The target was an acetyltransferase from Pseudomonadota.

Target sequence: MKSLLLLGGGGHCHACIDVIEAEAMYRIAGIIQPPADGMESILGYQILGSDEDLPSLLTQIPLALITVGQIKSPETRKRLFSIIKKNGGQLPVVKSPDAYCSRHATLGEGTILMHGSLINANACIGENCIINSHALIEHDARVAAHCHVSTGARINGGVSISEGCFIGSGAVIREGVEIGSGAIIGAGQIVMRDVPSGQIVRHRYD

Starting nanobody, numbered sequentially along the chain: QVQLQESGGGLVQAGGSLRLSCAASGSIIADANVGWYRQAPGKQREFVAISIVDIEVTAGSVKGRFTISRDNAKNTVYLQMNSLEPEDTAVYYCNVLKDGQNYWGQGTQVTVSA

The two are predicted to dock like this:
Amino acid sequence: MKSLLLLGGGGHCHACIDVIEAEAMYRIAGIIQPPADGMESILGYQILGSDEDLPSLLTQIPLALITVGQIKSPETRKRLFSIIKKNGGQLPVVKSPDAYCSRHATLGEGTILMHGSLINANACIGENCIINSHALIEHDARVAAHCHVSTGARINGGVSISEGCFIGSGAVIREGVEIGSGAIIGAGQIVMRDVPSGQIVRHRYD
Amino acid sequence: QVQLQESGGGLVQAGGSLRLSCAASGSIIADANVGWYRQAPGKQREFVAISIVDIEVTAGSVKGRFTISRDNAKNTVYLQMNSLEPEDTAVYYCNVLKDGQNYWGQGTQVTVSA
């Protein structure tokens, strides 16, 4: 069983640990956190250092998963992905045994499928994505790199989601809609039309 | 009730060596993640070395000088410390992670004189 380094020790890391333990393909070596967090361990796993220690650690533990969450910006996850690749690291795909991923779908490096997520036929998921618990990615959907499709979101057939997007919990994206890069879709939104790059779509109840 | 007891600390001159031992009161070392951490006065506790079933990893600051090992039959973890420097002065703590349970020793003082 190969050793896996986790980058980020927040709440998303807790959920990732549960998926990794359930998949049982990797042994968690330890966790990288920003300095001064004060935490001794996270669900029993030890802190091995900060981002500054990554070049040394990656020569000894070359497999890594980014366990920092993503809501307002993909930039932290993108930066960490770049650091890992620059230092010769590899990011495996991690899948819950309770997720269904079609044999006709593709998944990019460093993407995680959380519990109960479903990736349907001919869907294409880029690198470094979070496909969160019970998220549905329907047939022929495209999700580009560095996206977070949050808990229970429904990405209908043929939807195209560009790089760095956040799709909020329980959002529903109509078939064929195109979501521009860096867009943020609020929780529970029903998106019926294309969304421009960088746009934030929120509930309109005032 | 599992306890960890460190020993082997003390005063040593720069360039010297020490071997730290960590004895567990129960059979918990096998298939565990085991490690050594240290805390210098006024500083946060920092990673020194870990041993996972398939790999040993050391912090960059002690790489090539410190070596972690374990003896499962003796239920003991070791830290061999060579080429000691004054900045290695700290309290050294043993750590064992087994079955979701973290165990820490009480620490042993290492003092390296110039």

All structures and outcomes here are a model's predictions, plausible but untested by experiment.

## Design 1: Ile50 and Ile52

Changing Ile50 to Arg and Ile52 to Val in CDR2 made the nanobody far less likely to bind, by the model. Ile50 had rested against target Leu48, and Ile52 against target Arg27 and Ala29. The variant could not be placed reliably. A charge beside the leucine may have been costly, as may the shorter side chain at 52.

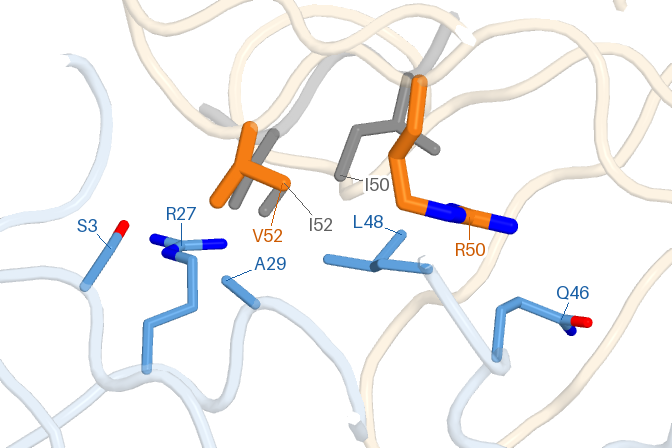
Ile50 to Arg and Ile52 to Val, with old side chains gray, new ones orange, and target residues including Arg27, Ala29 and Leu48 blue. Dashes in these pictures mark polar contacts in a single prediction; the text counts only contacts that most of the models share.

## Design 2: Asp54 and Leu97

With Asp54 to Asn in CDR2 and Leu97 to Arg in CDR3, predicted binding was much less likely than for the start. Asp54 had no steady partner, whereas Leu97 had lain against target Gly44 and Tyr45. No dependable pose emerged. Arginine may have suited that uncharged patch poorly, though it was not tested alone.

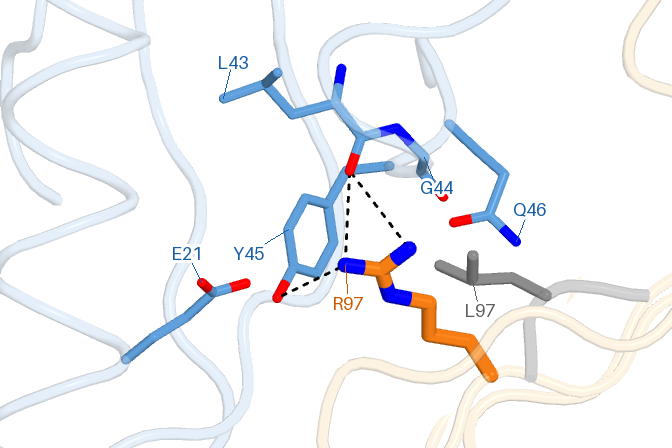
Leu97 to Arg near target Gly44, Tyr45 and Gln46.

## Design 3: Ile55 and Asn102

Ile55 to Leu in CDR2 and Asn102 to Asp in CDR3 gave a design the model found far more likely to bind. Asn102 had hydrogen-bonded to target Ser41, Gln46 and the Gly44 backbone. Asp102 instead bonded to both the side chain and backbone of Ser41, an arrangement that suits a carboxylate, which can accept from a hydroxyl and a backbone NH together. Leu55, like the isoleucine, only grazed the target.

Binder Tyr37, Ile50 and Leu97 gained contacts with target Met39, Gln46 and Ser41, respectively, while binder Arg45 lost its salt bridge to target Glu40. Neither substitution could be credited alone, and both were carried forward.

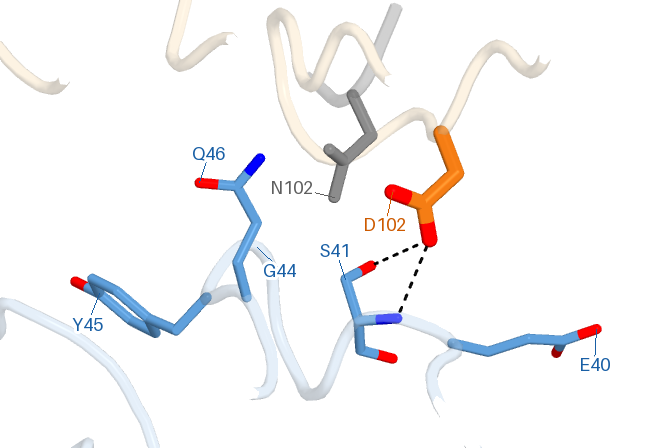
Asn102 to Asp near target Ser41, Gly44 and Gln46.

## Design 4: Asn33

A single CDR1 substitution, Asn33 to Asp, left the nanobody much less likely to bind in the model than the best design so far. Asn33 had sat in light contact with target Gly44 and Gln46, and the variant had no trustworthy placement. Since the side chains are similar in size, the added charge or lost hydrogen-bond donor was the probable cause.

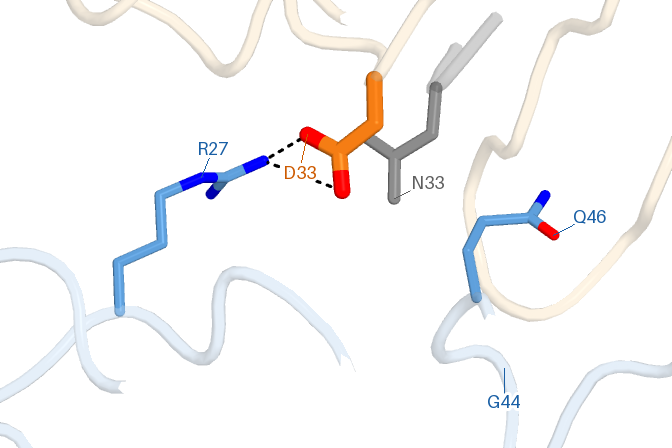
Asn33 to Asp near target Arg27, Gly44 and Gln46.

## Design 5: Glu56, Asn95 and Leu97

Glu56 to Thr in CDR2, with Asn95 to Ile and Leu97 to Tyr in CDR3, made predicted binding far less likely. Ile95 could not keep the asparagine's hydrogen bond to target Gln46. Tyr97 bonded to the target Gly44 backbone but gave up the leucine's contacts with Ser41, Tyr45 and Gln46. Position 56 stayed at the fringe, by target Gln60. A looser fit around Gln46 may have contributed.

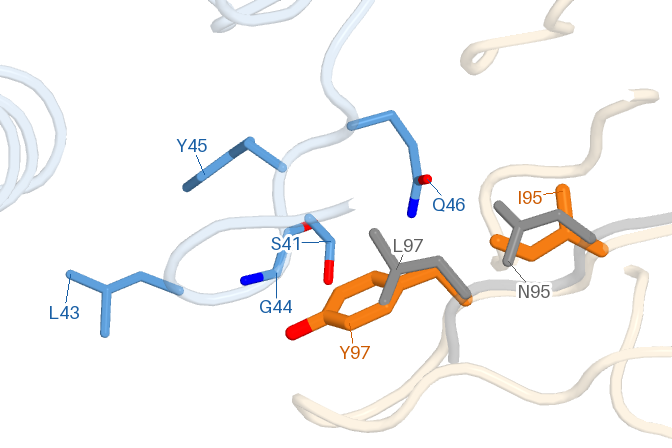
Asn95 to Ile and Leu97 to Tyr near target Ser41, Gly44, Tyr45 and Gln46.

## Design 6: Glu56 and Asp102

After Glu56 to Asp and Asp102 to Ser, the nanobody was less likely to bind, by the model. Position 56 still only brushed target Gln60, while the shorter Ser102 lost the hydrogen bonds to target Ser41. The salt bridge from binder Arg45 to target Glu40 returned, but evidently did not compensate. This was consistent with the Ser41 bonds mattering, without proving it.

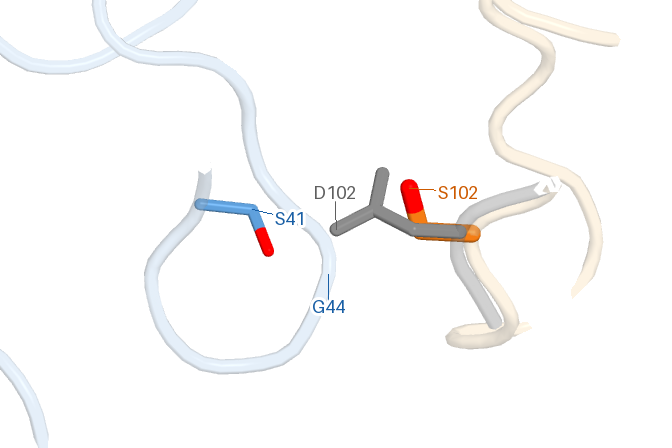
Asp102 to Ser near target Ser41 and Gly44, with the old binder laid onto the new pose.

## Design 7: Ile50

Ile50 to Leu left the modelled likelihood of binding about the same. Both isomers lay against target Gln46 and Leu48, suggesting that an aliphatic side chain of this size served regardless of its branching. The best design so far kept Ile50.

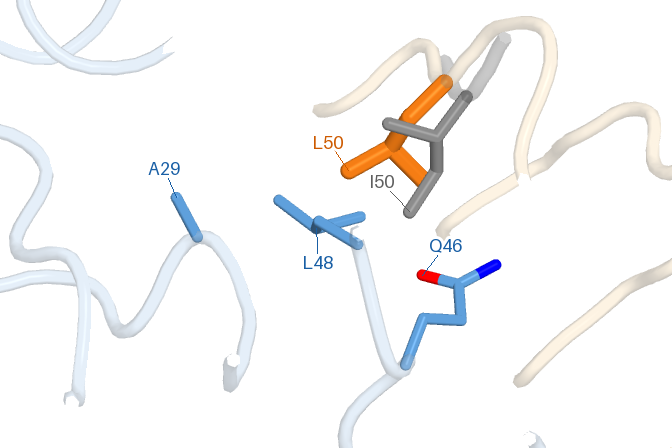
Ile50 to Leu near target Ala29, Gln46 and Leu48.

## Design 8: Leu97

Shortening Leu97 to Val made binding more likely, according to the model. Valine kept the contacts with target Ser41, Gly44 and Gln46 and dropped the one with Tyr45. The contacts alone did not explain the gain, though a compact, less flexible side chain may have fitted this target loop more easily. Val97 was carried forward.

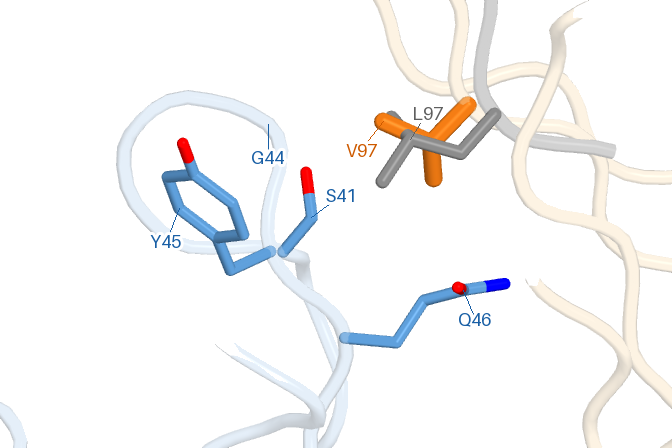
Leu97 to Val near target Ser41, Gly44, Tyr45 and Gln46.

## Design 9: Leu55, Val57 and Asp102

This design combined Leu55 to Phe, Val57 to Leu and Asp102 to Trp, and was predicted to be far less likely to bind. Leu55 had been peripheral, Val57 had nestled against target Gln60 and Ile61, and Asp102 had held target Ser41. The model settled on no clear pose. Every new side chain was larger and the carboxylate was gone, so crowding and lost hydrogen bonds were both plausible causes.

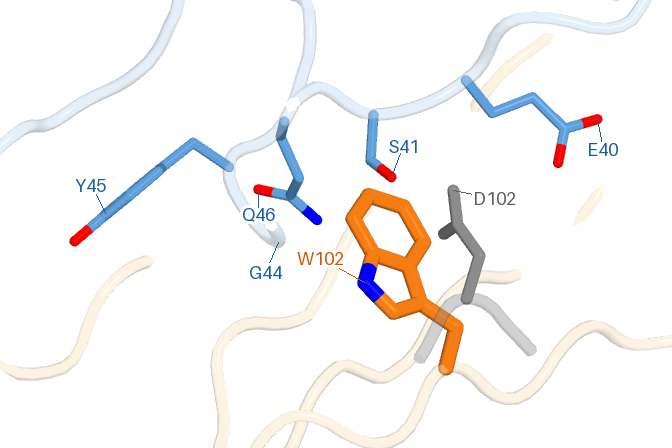
Asp102 to Trp near target Glu40, Ser41 and Gly44.

## Design 10: Ile52, Val57 and Val97

Ile52 to Met, Val57 to Gln and Val97 to Tyr together made binding much less likely in the model. Ile52 had contacted target Ala29, Val57 target Gln60 and Ile61, and Val97 the target loop around Gly44. The new contacts were too uncertain to read. These sites may have preferred compact, branched side chains to longer or more polar ones.

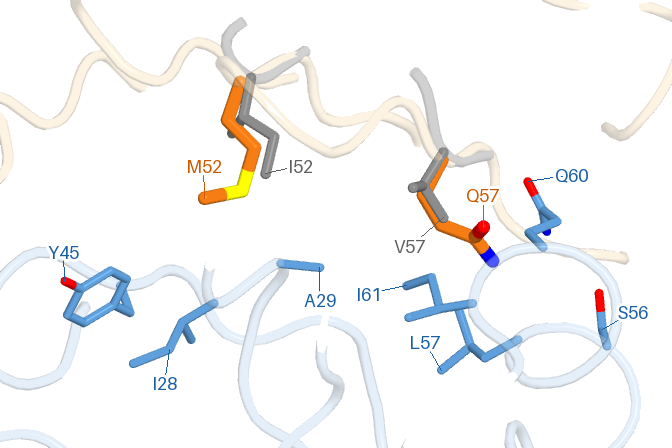
Ile52 to Met and Val57 to Gln near target Ala29, Gln60 and Ile61, with the variant laid onto the earlier design's pose.

## Design 11: Ile28, Val53 and Gly100

One substitution fell in each CDR, Ile28 to Ser, Val53 to Pro and Gly100 to Ser, and the model judged the result more likely to bind. Binder position 28 had no steady contact before or after. Pro53 leaned on target Arg27 as valine had, and Ser100 only skimmed target Leu43 and Gly44. Elsewhere, binder Asn33 gained a hydrogen bond to target Gln46.

The benefit may have been indirect, perhaps through proline stiffening CDR2, but the contributions could not be separated. All three substitutions were kept.

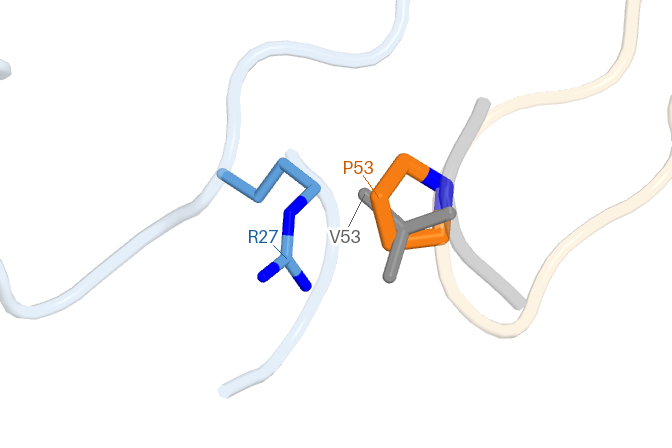
Val53 to Pro beside target Arg27.

## Design 12: Pro53 and Asp54

With Pro53 to Gly and Asp54 to Glu, predicted binding was less likely than for the best design so far. Glycine retained little of the proline's contact with target Arg27, and Glu54 touched that arginine as faintly as Asp54 had. Binder Asn33 also lost its new hydrogen bond to target Gln46. Reduced packing and a more flexible loop were possible reasons.

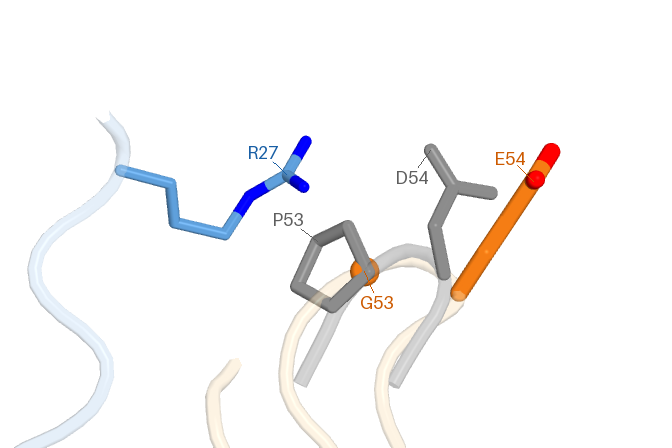
Pro53 to Gly and Asp54 to Glu beside target Arg27.

## Design 13: Ile50

On its own, Ile50 to Tyr made the nanobody far less likely to bind, by the model. Tyrosine still met target Gln46 and Leu48, and even added a hydrogen bond to Gln46. However, binder Asn33 lost a bond to that same glutamine, and binder Lys63 lost its packing against target Gln60. Given that leucine had been tolerated, the ring was probably too bulky to fit without disturbing other contacts.

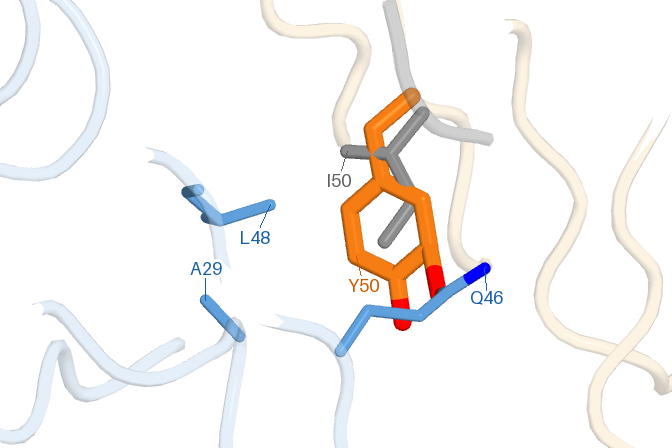
Ile50 to Tyr near target Ala29, Gln46 and Leu48.

## Design 14: Asn33, Pro53 and Val97

Asn33 to Tyr, Pro53 to Ile and Val97 to Phe produced a design computed to be less likely to bind. Tyr33 traded hydrogen bonds with target Gln46 for contacts with target Arg27, Ile28 and Tyr45, including a bond to the Ile28 backbone. Ile53 stayed against target Arg27, while Phe97 lay on target Gly44 and Tyr45, leaving Ser41 and Gln46.

Binder Asn95 also lost its bond to target Gln46, and binder Asp102 its bond to the target Ser41 backbone. The aromatic contacts apparently did not repay the loss of this polar network.

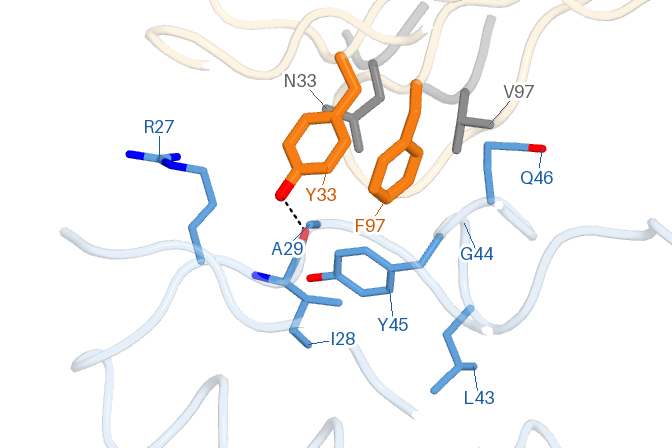
Asn33 to Tyr and Val97 to Phe near target Arg27, Ile28, Gly44, Tyr45 and Gln46.

## Design 15: Asn33, Asp54 and Leu55

Following Asn33 to Glu, Asp54 to Thr and Leu55 to Pro, the model found binding much less likely. Asn33 had hydrogen-bonded to target Gln46, while the other two residues had made only glancing contacts. No reliable complex was predicted. The result echoed the earlier acidic substitution at 33, although Pro55 could also have distorted CDR2.

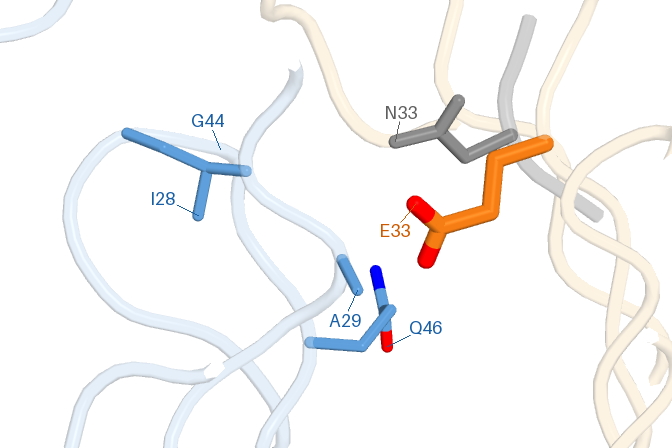
Asn33 to Glu near target Ile28, Gly44 and Gln46.

## The final design

Design 11 was the best overall and, by the model, far more likely to bind than the start. It carried Ile28 to Ser, Val53 to Pro, Ile55 to Leu, Leu97 to Val, Gly100 to Ser and Asn102 to Asp, and its interface was predicted with confidence.

Final sequence: QVQLQESGGGLVQAGGSLRLSCAASGSSIADANVGWYRQAPGKQREFVAISIPDLEVTAGSVKGRFTISRDNAKNTVYLQMNSLEPEDTAVYYCNVVKDSQDYWGQGTQVTVSA

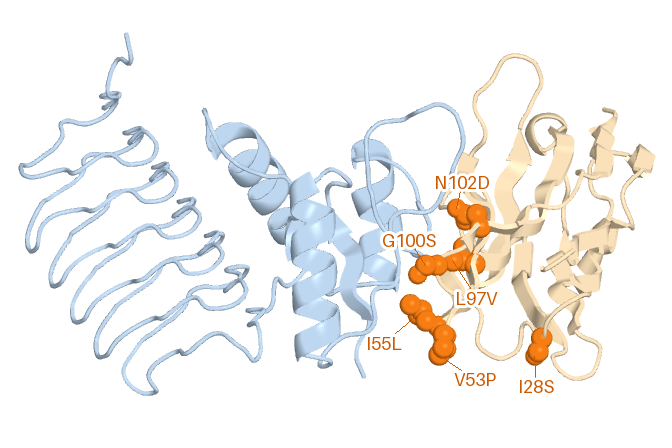
The final complex, with the target pale blue, the binder pale orange and side chains that differ from the start as orange spheres.

## What the target favored

The predictions favored short polar side chains facing the target loop from Ser41 to Gln46. Binder Asp102 held Ser41, while the neutral amides Asn33 and Asn95 bonded to Gln46. Compact nonpolar residues supplied the packing: Val97 against the same loop, Ile or Leu at 50 against target Gln46 and Leu48, Ile52 and Pro53 around target Arg27, and Val57 against target Gln60 and Ile61. Binder Tyr37, Phe47, Thr58 and Lys63 also contacted the target but were never varied.

The clearest things to avoid were Asp at binder position 33 and Tyr at 50, each disfavored alone. Arg at 50, Arg or aromatics at 97, Gly at 53, Ile at 95, and Ser or Trp at 102 fared poorly in combinations, so those warnings were less certain. Overall, the predictions favored modest side chains that preserved the hydrogen bonds to target Ser41 and Gln46 over larger ones that made new contacts at their expense.